# Substitutions in a helical minibinder against V-type ATP synthase subunit F

Target, subunit F from a Thermoprotei archaeon: MRTRIIRKDVLVIGDRILCLIGSAAGLDYLEFSGTNCKDVYDFLNENAMNYGVIIISRETVSLCRDVNTFLKNLPESILSIVIDTPRTMERIDVKKYYEDIIRKYIGLKVTL

Starting binder, 72 residues: GLSREEIEELILAFINIIPTVEEKVEKLREKRREEGSEETEEELEMAERALDIFIKAGPAFKDLFEEFFKNN

The site was largely hydrophobic. Binder helix 1 lay against target helix residues including Ile17, Ile21, Ile101 and Tyr105, and against the strand bearing Ile81 and Ile83. Helix 2 covered more of this surface, including target Val53 and Ile55, and reached the loops around Lys8 and Ser77.

All structures and binding outcomes here were estimated by computation, and none was measured. Each mutant was built on and compared with the reference, meaning the best design up to that point.

## 1. L10T

Binder Leu10, in helix 1, packed against target Ile17, Leu20 and Ile21. The predicted effect of L10T was weaker binding, so the starting design remained the reference. Of those partners, threonine kept only Ile21. It was probably too short and polar to cover this greasy patch.

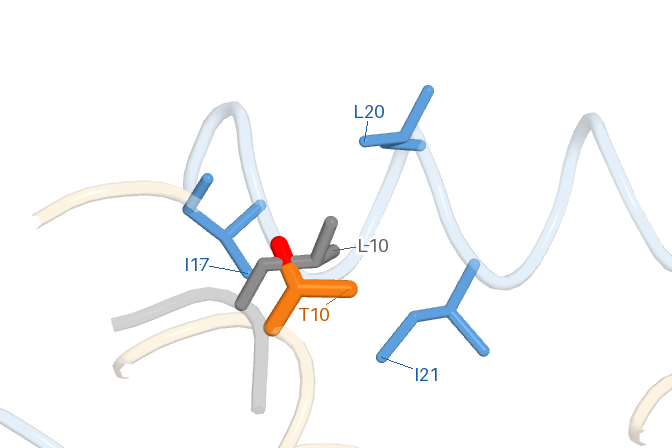
L10T with the old side chain in gray, the new one in orange, and target Ile17, Leu20 and Ile21 in blue. Only one of the repeated predictions is pictured each time, with dashes for its possible hydrogen bonds; some don't hold up in repeat predictions, and the text doesn't count them.

## 2. T20Y and F54V

Binder Thr20 (helix 1) rested on target Ile83, while Phe54 (helix 2) lay against target Ile21, Leu27 and Ile55. With both substitutions, modelled binding fell below the reference. Tyr20 kept Ile83 and added a hydrogen bond to target Asp84, but Val54 only grazed Ile55. Losing the buried ring may have outweighed the new bond, though neither substitution was tried alone.

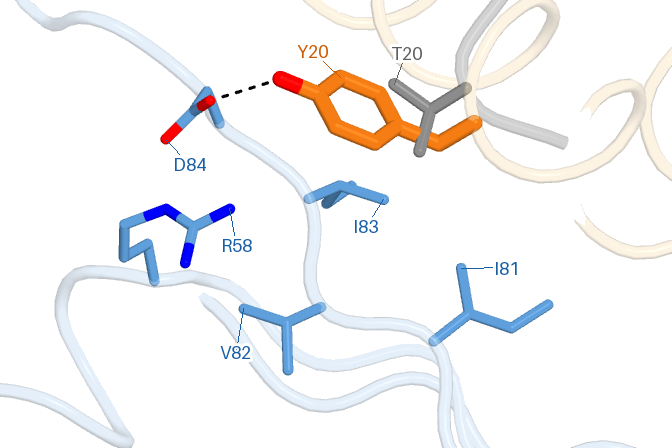
T20Y beside target Arg58, Ile81, Ile83 and Asp84.

## 3. L2I and I18V

Binder Leu2, in the opening loop, brushed target Arg16 and Leu20, and Ile18 in helix 1 contacted target Ile101 and Tyr105. Set against the reference, this mutant was predicted to be a weaker binder. Ile2 still skimmed Leu20, while Val18 held Tyr105 but lost Ile101. Shortening the better-packed residue seems the likelier cause, although the pair cannot be separated.

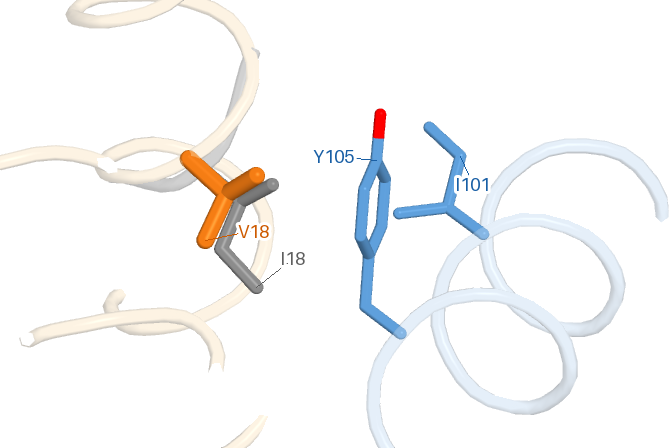
I18V with target Ile101 and Tyr105.

## 4. L10F and I18A

Binder Leu10 covered target Ile17, Leu20 and Ile21, and binder Ile18 met target Ile101 and Tyr105. The computed effect of replacing both was far weaker binding. No reliable bound arrangement emerged, so there were no contacts to read. Phenylalanine may have crowded one patch, alanine may have left the other bare, or both.

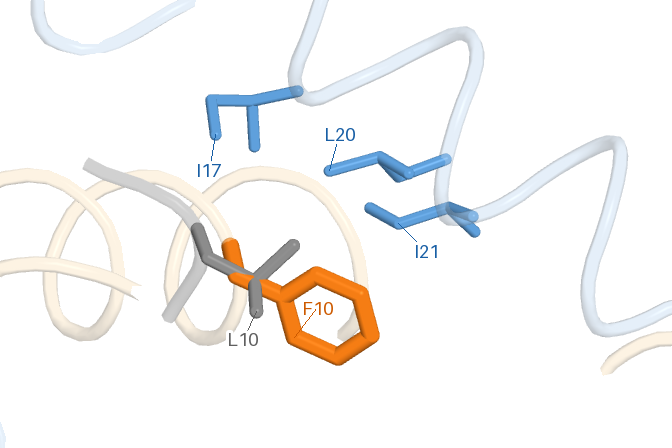
L10F near target Ile17, Leu20 and Ile21.

## 5. R49D

Binder Arg49, in helix 2, hydrogen-bonded to the backbone of target Lys8. With R49D, predicted binding held about steady, and the reference was kept. Aspartate made no lasting contact with the target. That a charge reversal mattered so little suggests the arginine contributed only modestly.

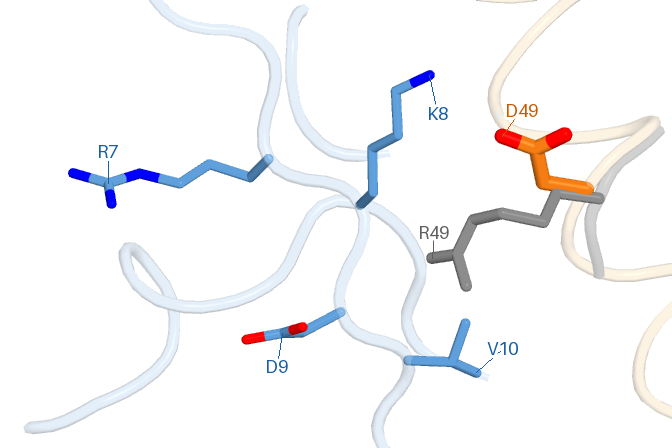
R49D alongside target Arg7, Lys8, Asp9 and Val10.

## 6. E22I

Binder Glu22, in helix 1, both leaned on target Tyr105 and hydrogen-bonded to it. The E22I mutant was expected to bind more weakly than the reference. Isoleucine found no stable partner, and binder Ile18 and Ile55 also lost Tyr105. The glutamate may have held the tyrosine in place for its neighbours, which a nonpolar side chain could not do by hydrogen bonding.

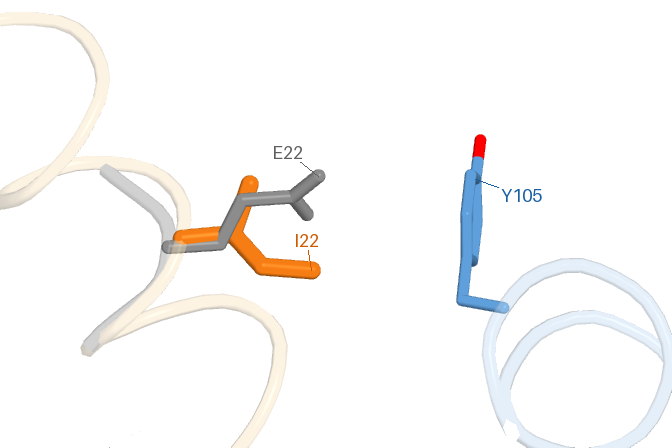
E22I next to target Tyr105.

## 7. E22I and K56Y

Here the substitution of binder Glu22, partner of target Tyr105, was combined with one at Lys56, a helix 2 residue with no consistent target contact. The predicted result was far weaker binding, and the binder could not be placed with confidence. Since E22I alone cost less, K56Y apparently added harm in this combination, for reasons the contacts do not reveal.

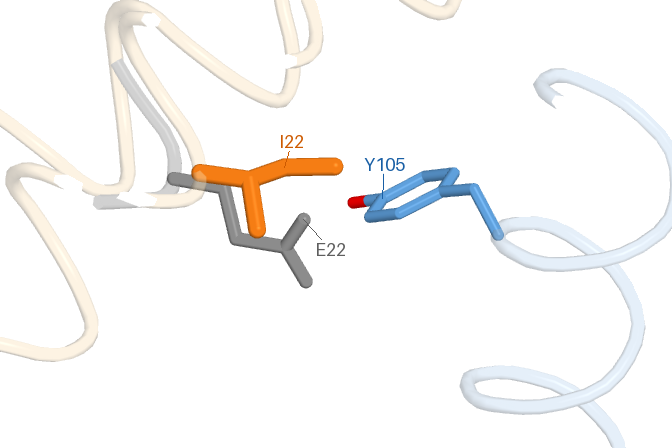
E22I, from the double mutant, with target Tyr105.

## 8. A13E

Binder Ala13, in helix 1, made only glancing contact with target Ile17, Ile21 and Pro86. With A13E, computed binding stayed roughly level, and the substitution was not kept. Glutamate packed against Ile17 and hydrogen-bonded to the backbone of target Leu18, but also approached target Asp15. Repulsion between the acids plausibly cancelled the gains.

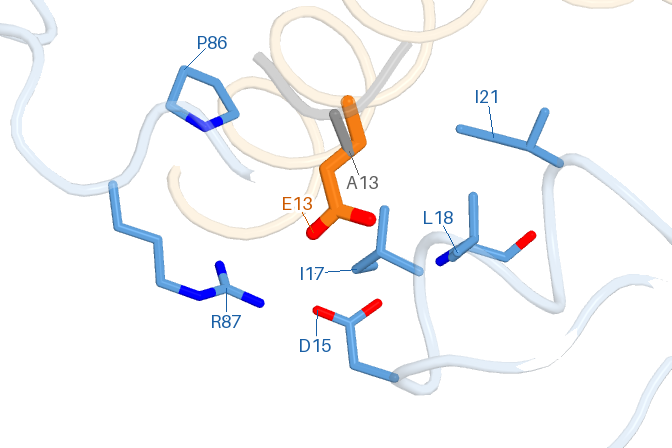
A13E among target Asp15, Ile17, Leu18, Ile21 and Pro86.

## 9. I15L and L28G

In helix 1, binder Ile15 sat against target Tyr97 and Ile101, while Leu28 just reached target Leu79. Compared with the reference, this mutant was a weaker binder in the prediction. Leu15 kept Ile101 and traded Tyr97 for target Tyr98 and Ile102, while Gly28 had no steady partner. Glycine tends to destabilize helices and may have been responsible, but altered packing at position 15 could also have mattered.

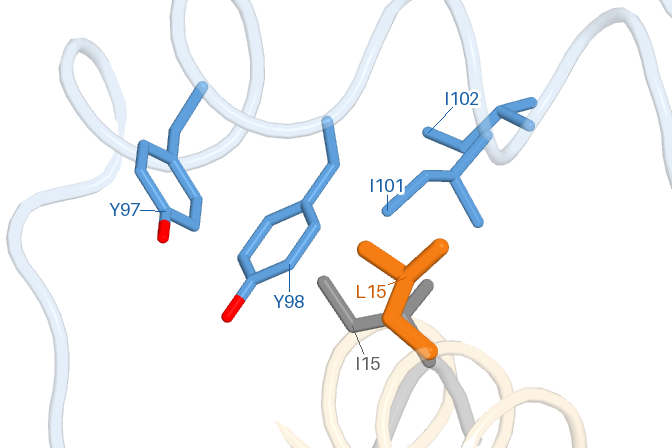
I15L with target Tyr97, Tyr98, Ile101 and Ile102.

## 10. M46K

Binder Met46, in helix 2, lay on target Gly52, Ser77 and Leu79. The predicted effect of M46K was stronger binding, and this mutant became the reference. Lysine kept Gly52 and hydrogen-bonded to the Ser77 backbone, despite losing Leu79 and nearing the positive charge of target Arg7. These loops probably suited a side chain with a hydrocarbon stem for packing and a polar tip for a backbone carbonyl.

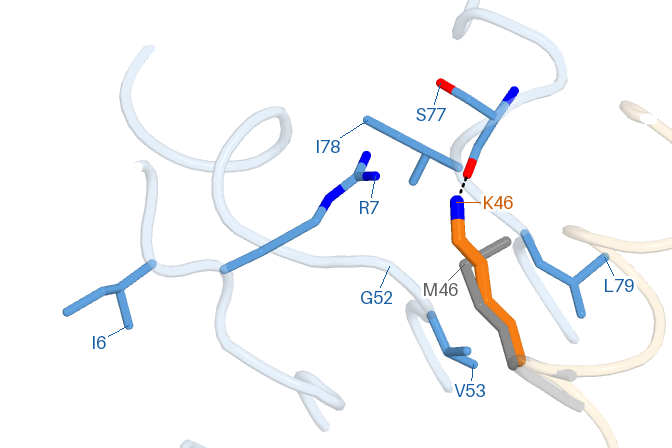
M46K among target Arg7, Gly52, Ser77 and Leu79.

## 11. A50E

Binder Ala50, in helix 2, packed against target Val53. With A50E, modelled binding dropped far below the M46K reference. No trustworthy complex was obtained. A larger, charged side chain probably could not fit where the helix lay close to a hydrophobic strand.

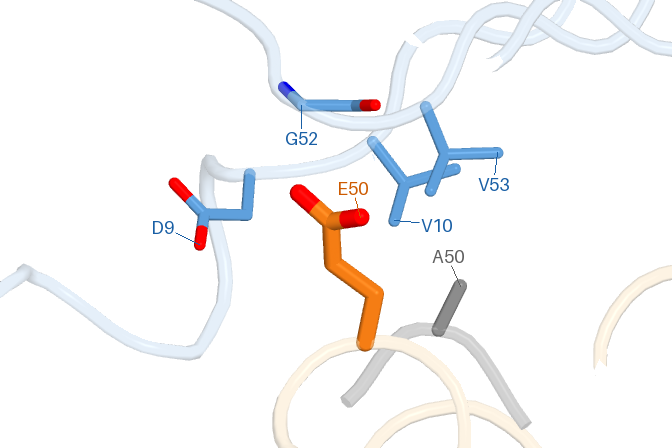
A50E near target Asp9, Val10, Gly52 and Val53.

## 12. T20M

Binder Thr20 contacted target Ile83 from helix 1. Relative to the reference, T20M was predicted to be a far weaker binder. Methionine still packed on Ile83, while binder Pro19 lost target Ile101 and binder Leu12 regained target Met89. These small shifts do not explain so large a drop. Together with the earlier tyrosine mutant, it hints that extra bulk was unhelpful here.

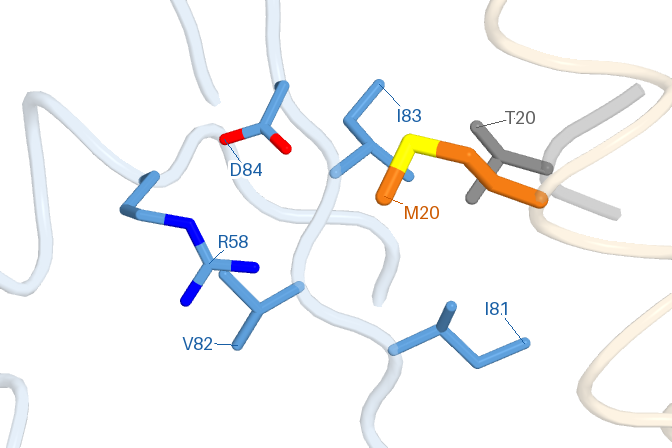
T20M beside target Arg58, Ile81, Ile83 and Asp84.

## 13. N16D

Binder Asn16, in helix 1, hydrogen-bonded to the backbone of target Asp84. The expected effect of N16D was weaker binding. Aspartate lost that bond and only skimmed target Ile83, Asp84 and Thr85. It has nearly the shape of asparagine but lacks the amide donor, which likely mattered, and its charge may have been unwelcome near Asp84.

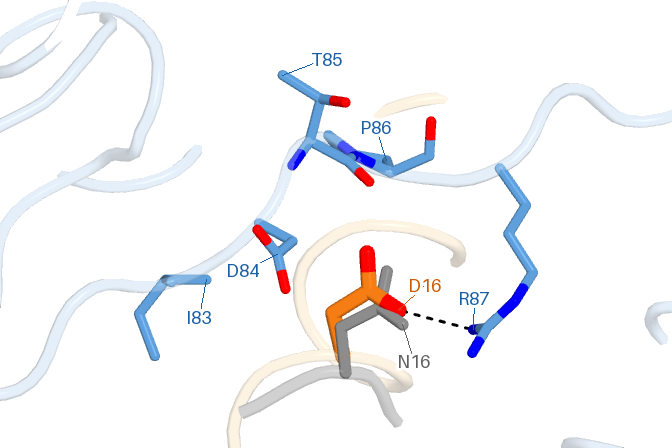
N16D along target Ile83, Asp84, Thr85 and Pro86.

## 14. I17Y and K46R

Binder Ile17, in helix 1, nestled among target Leu18, Ile21 and Ile83. Binder Lys46 touched target Gly52 and bonded to the Ser77 backbone, near Arg7. With both replaced, computed binding deteriorated sharply, and the bound position was left uncertain. Tyrosine may have overfilled the hydrophobic pocket, but the bulkier tip of arginine could share the blame.

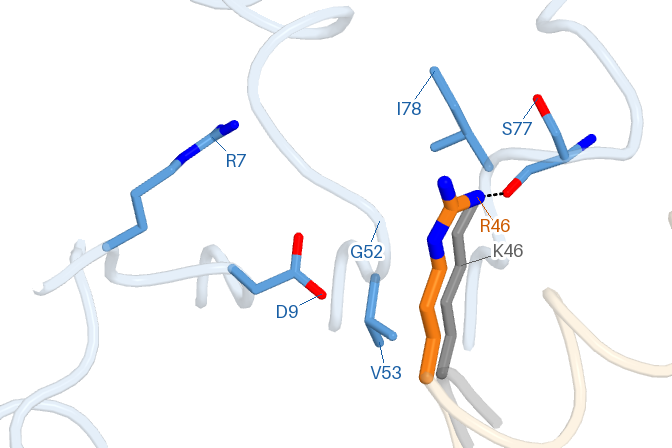
K46R among target Arg7, Asp9, Gly52 and Ser77.

## 15. N16R and F54Y

Binder Asn16 bonded to the target Asp84 backbone, and binder Phe54 packed against target Ile21, Leu27 and Ile55. Against the reference, this mutant was predicted to bind far more weakly. The binder shifted on the target: Arg16 now lay on target Met89 and bonded to the Glu90 backbone, while Tyr54 retained only Ile21. Either the long arginine or a hydroxyl in a greasy pocket could have displaced it.

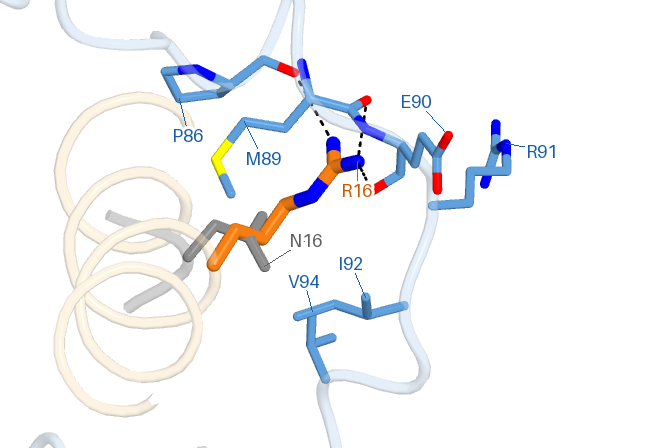
N16R, with the old binder laid onto the new pose, near target Pro86, Met89, Glu90 and Ile92.

## 16. A13V and R49N

In the current reference, binder Ala13 lightly touched target Ile17 and Ile21, while binder Arg49 packed against target Asp9 and formed a salt bridge with it. The predicted effect of the pair was stronger binding, and both were carried forward alongside M46K.

Val13 packed against target Ile17, Leu18, Ile21, Thr85 and Pro86. Asn49 gave up the salt bridge but lay against target Lys8 and bonded to its backbone. Valine plausibly filled spare room without the charge that glutamate had brought, although neither substitution was isolated.

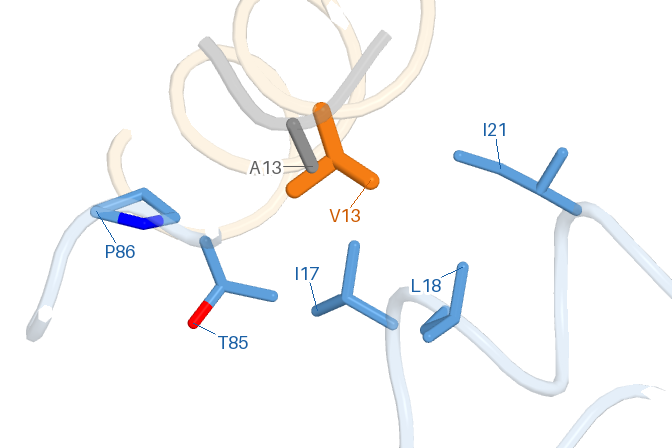
A13V surrounded by target Ile17, Leu18, Ile21, Thr85 and Pro86.

## 17. A50E

Binder Ala50 still rested on target Val53, now with Asn49 as its neighbour. On this new reference, A50E again sent modelled binding steeply down, and the substitution was dropped. Once more no dependable binding geometry appeared. The same result in two backgrounds supports the idea of a tight, nonpolar spot.

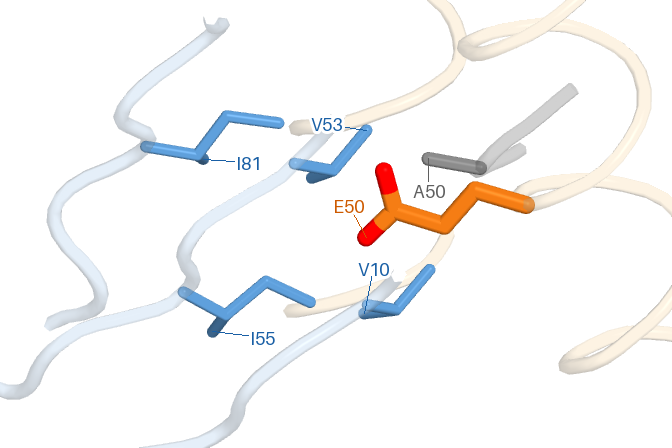
A50E facing target Val10, Val53, Ile55 and Ile81.

## The final design and what the target wants

The best design overall carried A13V, M46K and R49N. It was predicted to bind more strongly than the start, with a confidently modelled interface.

Final binder: GLSREEIEELILVFINIIPTVEEKVEKLREKRREEGSEETEEELEKAENALDIFIKAGPAFKDLFEEFFKNN

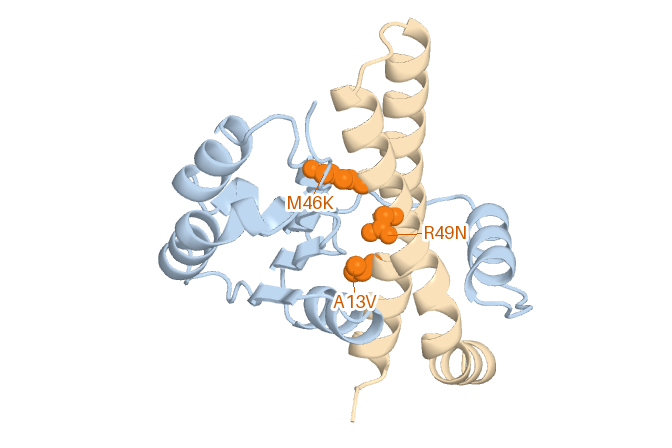
The final complex, with the target in pale blue, the binder in pale orange and the side chains at positions 13, 46 and 49 as orange spheres.

The predictions favored closely fitted hydrophobic side chains around target Ile21, supplied by binder Leu10, Val13, Ile17 and Phe54. Binder Phe14 and Phe61 also packed there but were never varied, and binder Ile15 and Ile18 covered the target helix bearing Ile101 and Tyr105. Support for the choices at positions 13, 15, 17, 18 and 54 came from double mutants, so it is less certain. Small residues were preferred at binder positions 20 and 50, with threonine on target Ile83 and alanine on target Val53.

Around this core, the predictions favored specific hydrogen bonds: binder Asn16 to the target Asp84 backbone, binder Glu22 to target Tyr105, and binder Lys46 to the target Ser77 backbone. Binder position 49 looked more tolerant, with asparagine reaching the target Lys8 backbone in the best design.

The changes to avoid, on these predictions, were glutamate at binder position 50, methionine at 20, threonine at 10, and loss of the hydrogen-bonding groups at 16 and 22. Resizing the hydrophobic residues that already packed well also looked risky.